Engineer: The target is an antitoxin from Pantoea, possibly just one domain of it: MRYPVDVIPSSCGFIIFCRDIPEAQGHGETSECALQNCRETLIAVLDDRFTAREAIPLPGEVDGHFIDVPLSIAAKVLLLNEVVEQGVSNSELAKRIGLPRQEITRILNLNHTTKIDTIQKAMSALGKTLMLRVC

The starting nanobody, numbered sequentially along its chain, is: QVQLQESGGGLEQPGGSLRLSCATSGVISSIDLMGWYRQAPGKQRELVATFISDGSTYYADFVEGRFTISRDNAKNTVYLQMNGLRPEDTAVYYCHARLKPRGESRLGSYWGQGTQVTVSS

Modelled complex:
Amino acid sequence: MRYPVDVIPSSCGFIIFCRDIPEAQGHGETSECALQNCRETLIAVLDDRFTAREAIPLPGEVDGHFIDVPLSIAAKVLLLNEVVEQGVSNSELAKRIGLPRQEITRILNLNHTTKIDTIQKAMSALGKTLMLRVC
Amino acid sequence: QVQLQESGGGLEQPGGSLRLSCATSGVISSIDLMGWYRQAPGKQRELVATFISDGSTYYADFVEGRFTISRDNAKNTVYLQMNGLRPEDTAVYYCHARLKPRGESRLGSYWGQGTQVTVSS
């Protein structure tokens, strides 16, 4: 999952922002520093979206610079978006999977580690299939 | 903690002008950047302008030189001067502030409640 970014020179260095999530901005004296700061901001913005139970815009076409989102986070983003789209409560999802409601809260939280097989179970309970490809 | 209060929105005619204000209070010494965003009904929130602590500014392409972001450090206030208003500028305008990264669990991103800007056709 790669989010395209715009890299913009400024008087004091560089400004980088995520095209699809514009509040994800970083700046720094070098483009590398600005990119790292933008990456940290992007992860924090994603965390805020999970807390608010808001859908996360998926990345558009990468035509240059990008931020790569870790696979563990990307899988949770896809799950959150499906949960939000279908309007399924934590209690209902817990019932479908056979897990405690508290475990669903952890699955939908970026600060908790979740096994990929558990994320697969949650997606299957929503009528979707999580698939991986190596390019 | 940072608190943001927008003001200056309202109804205007095409070609008119408005000045939005965003007053900040609380722990303001750590603010890294401030910005204006807008959200029209049924659309995603989009960046309008950013003012960075080093004095740099950025404007979205759709601004086309019509808006100016500025900061008054003595008043801890960021302004958006909006000139040449168009009906498509109709949206709720949000002030945003972000604190400098410090390895905290959150970056300290703060939003105002928004101010409505309406440009009649």

Analyst: All the structures and binding outcomes here are computed, and none is measured.

Engineer: What happens with D54->Y and T57->Y, both in the binder's CDR2?

Analyst: The pair is expected to hurt. In the starting design, D54 rests against the target's loop residue C12, and T57 grazes its I15. With two bulky tyrosines, the variant has no reliable pose, so contacts cannot show which mutation is responsible.

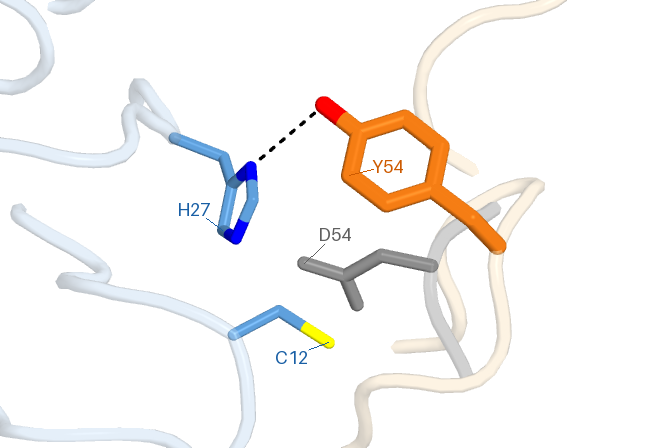
D54->Y near the target's C12 and H27, with the old side chain gray, the new one orange and target residues blue. These views use one predicted model apiece and draw its polar contacts as dashes; the discussion ignores those that don't recur across predictions.

Engineer: And S53->A with D54->T, in the same loop?

Analyst: The prediction is about level. Binder position 53 has no lasting contact either way, and T54 gives up the target's C12. Hydrogen bonds from the binder's S56 to the target's S11 and from its R98 to the target's Q25 backbone also go, so these seem dispensable here. The starting design stays.

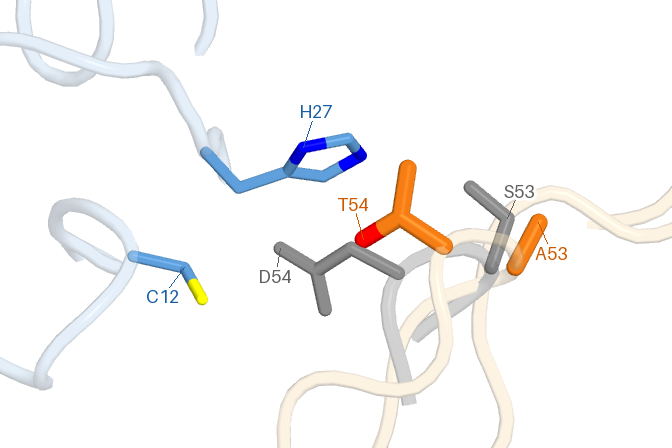
D54->T and S53->A, with the target's C12 and H27.

Engineer: What about I52->L, also in CDR2?

Analyst: It is expected to make little difference and is not kept. Leucine is as large and hydrophobic as isoleucine, and it covers the same target strand residues, I15 and H27. The binder's R98 again loses its backbone hydrogen bond.

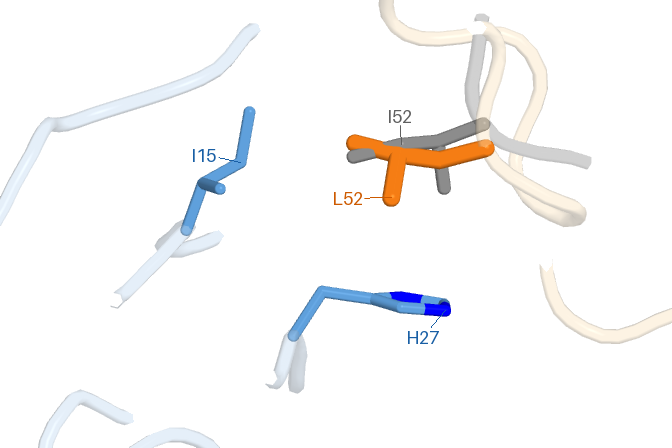
I52->L beside the target's I15 and H27.

Engineer: How does L33->A in CDR1 fare?

Analyst: It comes out ahead in the prediction and becomes the best design so far. L33 only brushes the target's Q25 and H27, and alanine makes no lasting contact. The hydrogen bonds from the binder's S56 and R98 to the target's S11 and Q25 disappear too. Less bulk may let neighbors settle, but the contacts do not explain the gain.

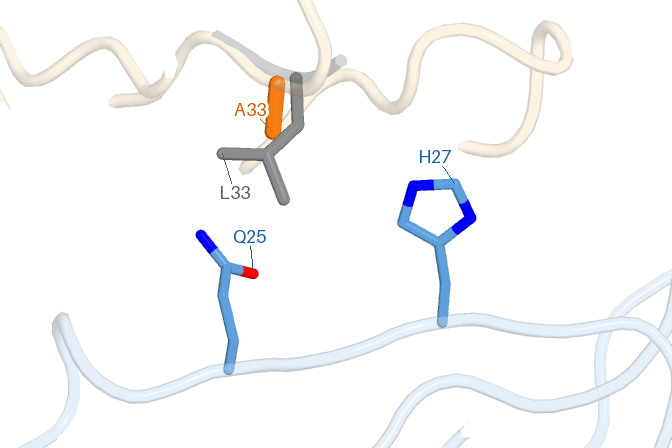
L33->A near the target's Q25 and H27.

Engineer: With A33 in place, what do D32->K in CDR1 and Y58->D in CDR2 do?

Analyst: The predicted effect is strongly negative. D32 hydrogen-bonds to the target's H27 and lies against it, while Y58 covers the target's I8 and F17. The variant has no dependable pose. It reverses one charge and puts another where a ring met hydrophobic residues, and either could be costly.

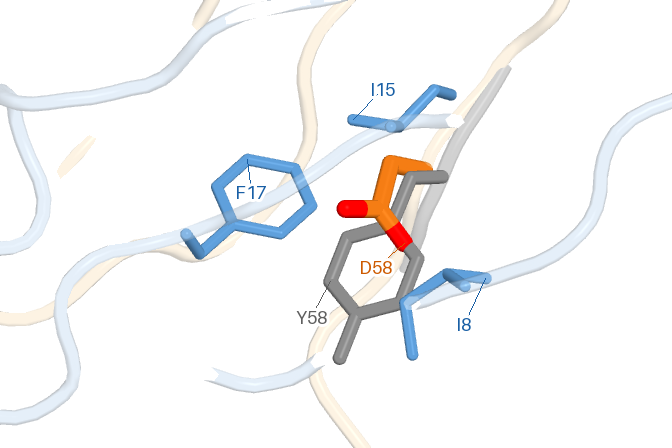
Y58->D with the target's I8, I15 and F17, the variant laid onto the earlier design's pose.

Engineer: What about R98->N and S109->Y in CDR3?

Analyst: Together they come out roughly even, so neither is kept. R98 leans on the target's helix at T41, whereas N98 hydrogen-bonds to the target's Q25 backbone. S109 hardly reaches the target's D48, but tyrosine spreads over T41, A44 and V45.

The binder's D54 and S56 also gain contacts with the target loop spanning S10 to C12, while its Y37 loses a hydrogen bond to Q25 and its H96 leaves E23. The gains and losses may cancel.

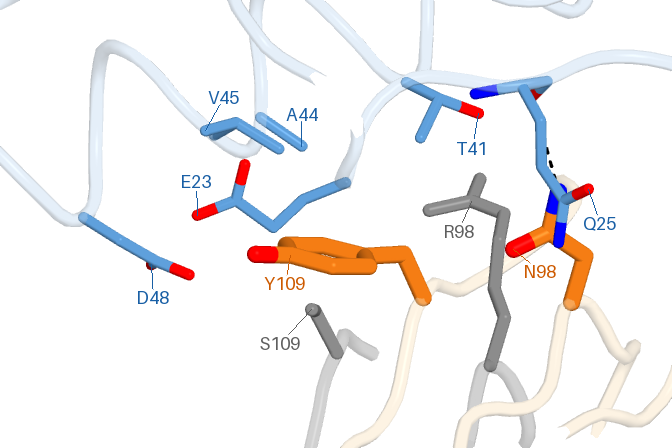
S109->Y and R98->N, with the target's E23, Q25, T41, A44, V45 and D48.

Engineer: And I52->V?

Analyst: The predicted effect is neutral, and isoleucine stays. Valine is a carbon shorter yet still meets the target's I15 and H27, which suggests some freedom in size here.

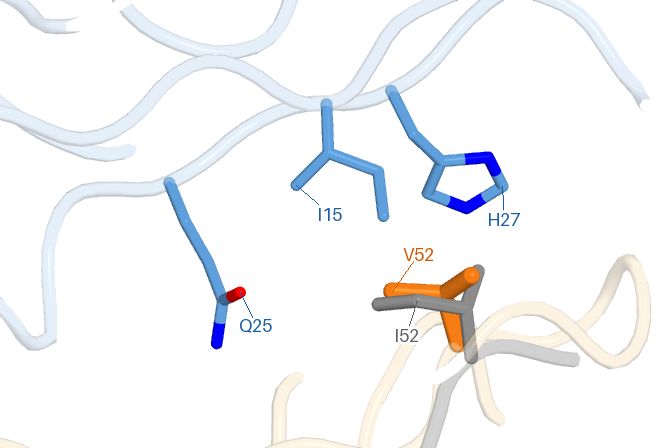
I52->V beside the target's I15, Q25 and H27.

Engineer: What does D32->G do?

Analyst: It is expected to hurt badly. Glycine cannot make aspartate's hydrogen bond to the target's H27 and scarcely touches that residue. The binder's L107 gains the target's T41, but its H96 loses E23. The missing bond may matter in this pose, or glycine may leave CDR1 too flexible.

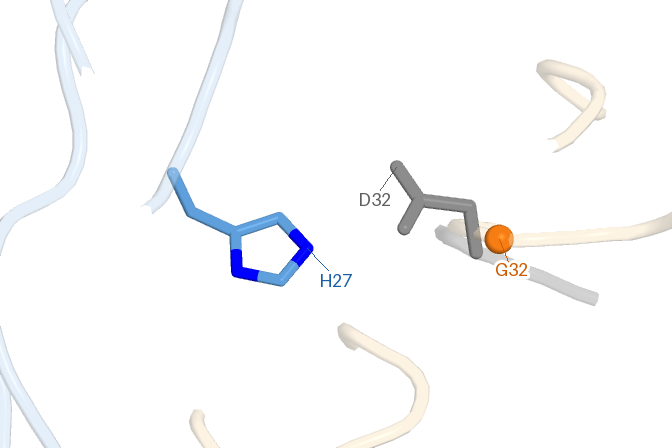
D32->G next to the target's H27.

Engineer: How about D32->L with Y58->F?

Analyst: That variant comes out far behind in the prediction and sits in a different pose. L32 lies against the target's Q25 instead of bonding to H27. F58, lacking tyrosine's hydroxyl, trades the target's I8 and F17 for S10, F14 and I15. Leucine may suit a polar site poorly, but the two mutations cannot be separated.

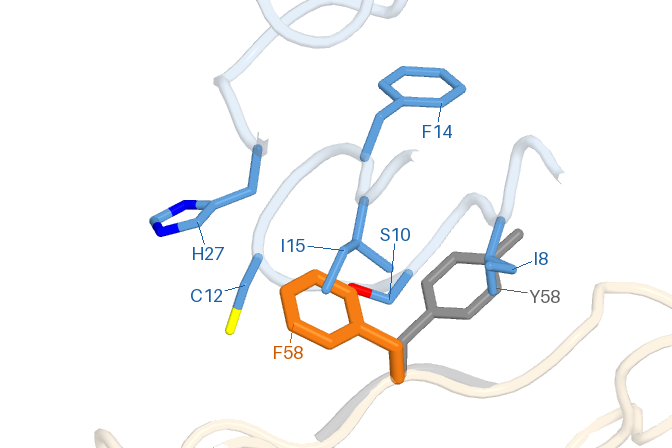
Y58->F with the target's I8, S10, C12, F14, I15 and H27, the old binder laid onto the new pose.

Engineer: And D32->N with Y58->A?

Analyst: This pair is expected to help, and both mutations enter the best design so far. N32 has no lasting target contact, so the aspartate's bond to H27 is not essential. The pose shifts, and the small A58 sits against the target's I8, S10 and I15.

The binder's T57 backbone now hydrogen-bonds to the target's S11, including a backbone-to-backbone bond, and its framework Q44 bonds to the target's D20. Its D54 leaves C12. Removing the ring may let CDR2 approach the target loop, though neither mutation can be credited alone.

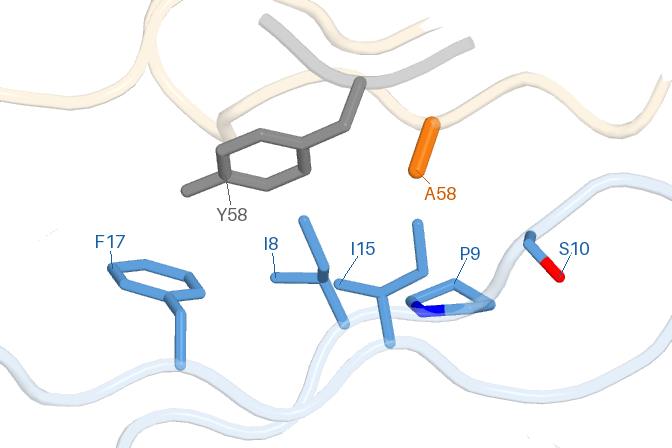
Y58->A among the target's I8, P9, S10, I15 and F17.

Engineer: From there, what does T57->L do?

Analyst: It has a large negative effect in the prediction. The backbone hydrogen bonds to the target's S11 vanish, and L57 only skims its S10 and I15. Also lost are the binder's Q44 bond to D20, its A58 contact with I8, and a salt bridge from its R106 to the target's D47. Leucine has the same backbone groups, so its side chain probably disturbs how the loop sits.

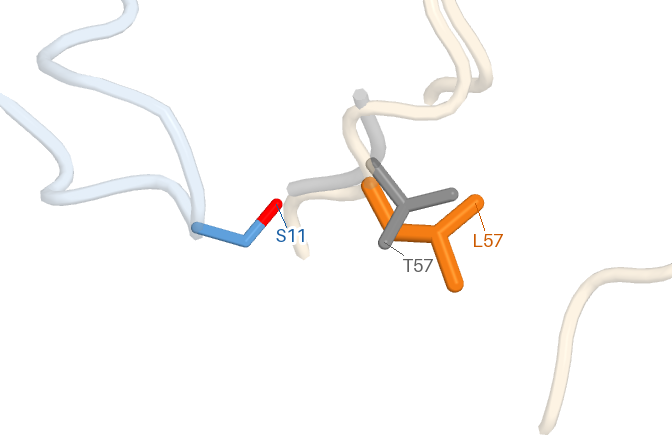
T57->L beside the target's S11.

Engineer: What about R98->L in CDR3?

Analyst: The predicted effect is positive, making this the best design so far. In the preceding pose, R98 forms a salt bridge with the target's D48. Leucine gives that up and nestles against the target's Q25 and T41, between strand and helix.

The pose shifts again. The binder's Y37 hydrogen-bonds to the target's P22 backbone, its T50 meets F17, and its S53 bonds to H27, while the bonds from its Q44 and T57 go. A compact nonpolar side chain may seat the binder better than a long charged one, whose exposed salt bridge competes with water.

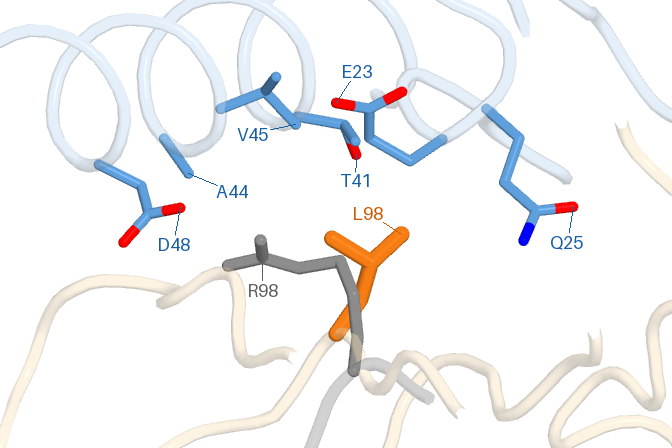
R98->L with the target's E23, Q25, T41, A44, V45 and D48.

Engineer: How do I52->A and A58->H fare in CDR2?

Analyst: They come out ahead in the prediction, and both join the best design so far. A52 keeps the target's H27 but lets go of I15. A58 touches only the target's F17 in the preceding pose, while histidine reaches both I8 and F17. The binder's L98 loses Q25. A modest ring may cover that hydrophobic patch better, although the smaller residue at 52 could contribute too.

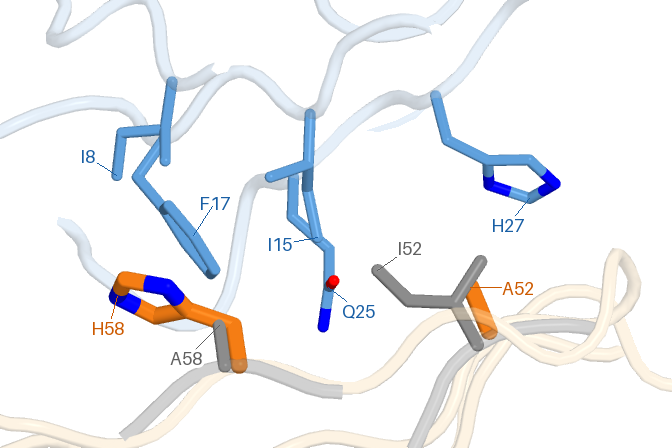
A58->H and I52->A, with the target's I8, I15, F17, Q25 and H27.

Engineer: What does L98->I do?

Analyst: It is expected neither to help nor to hurt, so leucine stays. Both isomers rest on the target's T41, while the binder's L107 moves from T41 to E40 on the same helix. The exact branching seems unimportant.

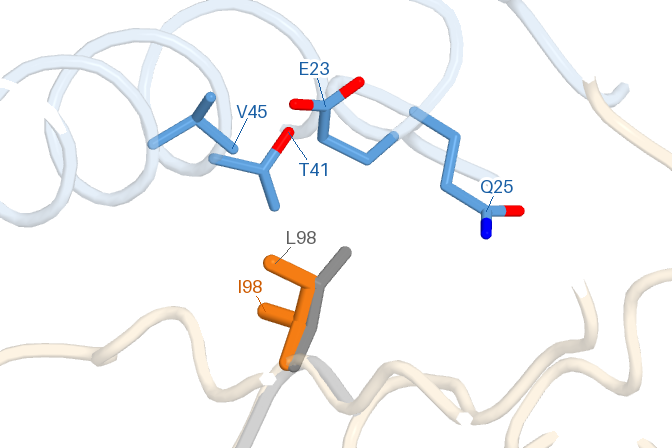
L98->I with the target's E23, Q25, T41 and V45.

Engineer: And T50->S in CDR2?

Analyst: It comes out about level in the prediction and is not carried forward. Threonine touches the target's F17 and Q25, while serine, without the methyl group, keeps only F17. That Q25 contact appears to add little.

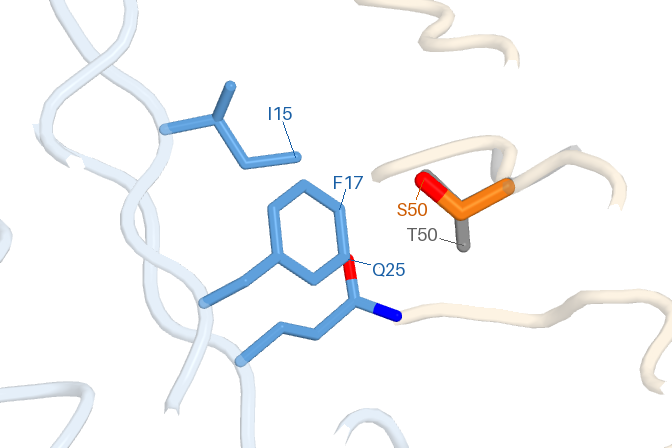
T50->S near the target's I15, F17 and Q25.

Engineer: What about S53->A with D54->S?

Analyst: The predicted effect is negative, and both are dropped. Alanine lacks the hydroxyl that bonds the binder's S53 to the target's H27. D54 lies against the target's C12 and H27, which the shorter serine only grazes. The binder's L107 gains the target's A44.

S53->A also appears in the earlier neutral pair, when S53 has no lasting contact. Its hydroxyl may matter in this pose, but the change at 54 could equally explain the loss.

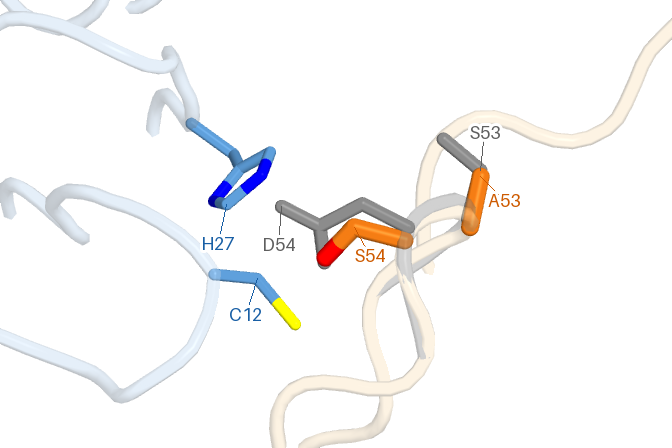
D54->S and S53->A, with the target's C12 and H27.

Engineer: Which design is best overall?

Analyst: The one carrying D32->N, L33->A, I52->A, Y58->H and R98->L. It comes out far ahead of the start in the prediction, with a confidently modelled interface: QVQLQESGGGLEQPGGSLRLSCATSGVISSINAMGWYRQAPGKQRELVATFASDGSTHYADFVEGRFTISRDNAKNTVYLQMNGLRPEDTAVYYCHALLKPRGESRLGSYWGQGTQVTVSS

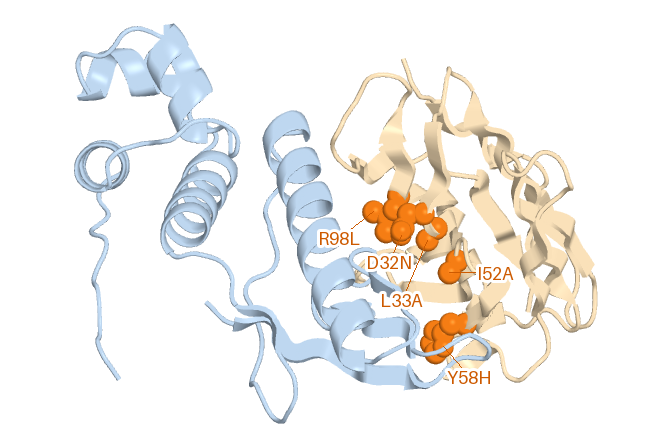
The whole final complex, with the target pale blue, the binder pale orange and side chains that differ from the start as orange spheres.

Engineer: What does this target want from a binder?

Analyst: The predictions favor covering its strands with compact side chains. On the binder, that means a ring such as H58 over the target's I8 and F17, with L47 and threonine or serine at 50 also on F17. Around the target's H27, they favor small A52, hydrogen-bonding S53, and D54, which also reaches C12.

At the target's helix, leucine or isoleucine at binder position 98 suits T41, alongside L107 on T41 and S109 on V45. The binder's Y37, H96 and W111 gather around the target's E23, with Y37 bonding to the P22 backbone and R106 to the target's N111. These supporting contacts are mostly untested by mutation. In CDR1, the favored design has small A33 and polar N32.

The predictions argue against glycine at binder position 32 and leucine at 57, and against the pairs K32 with D58, L32 with F58, Y54 with Y57, and A53 with S54. They also favor judging each side chain in its current pose, since a design can lose a hydrogen bond or salt bridge and still come out ahead.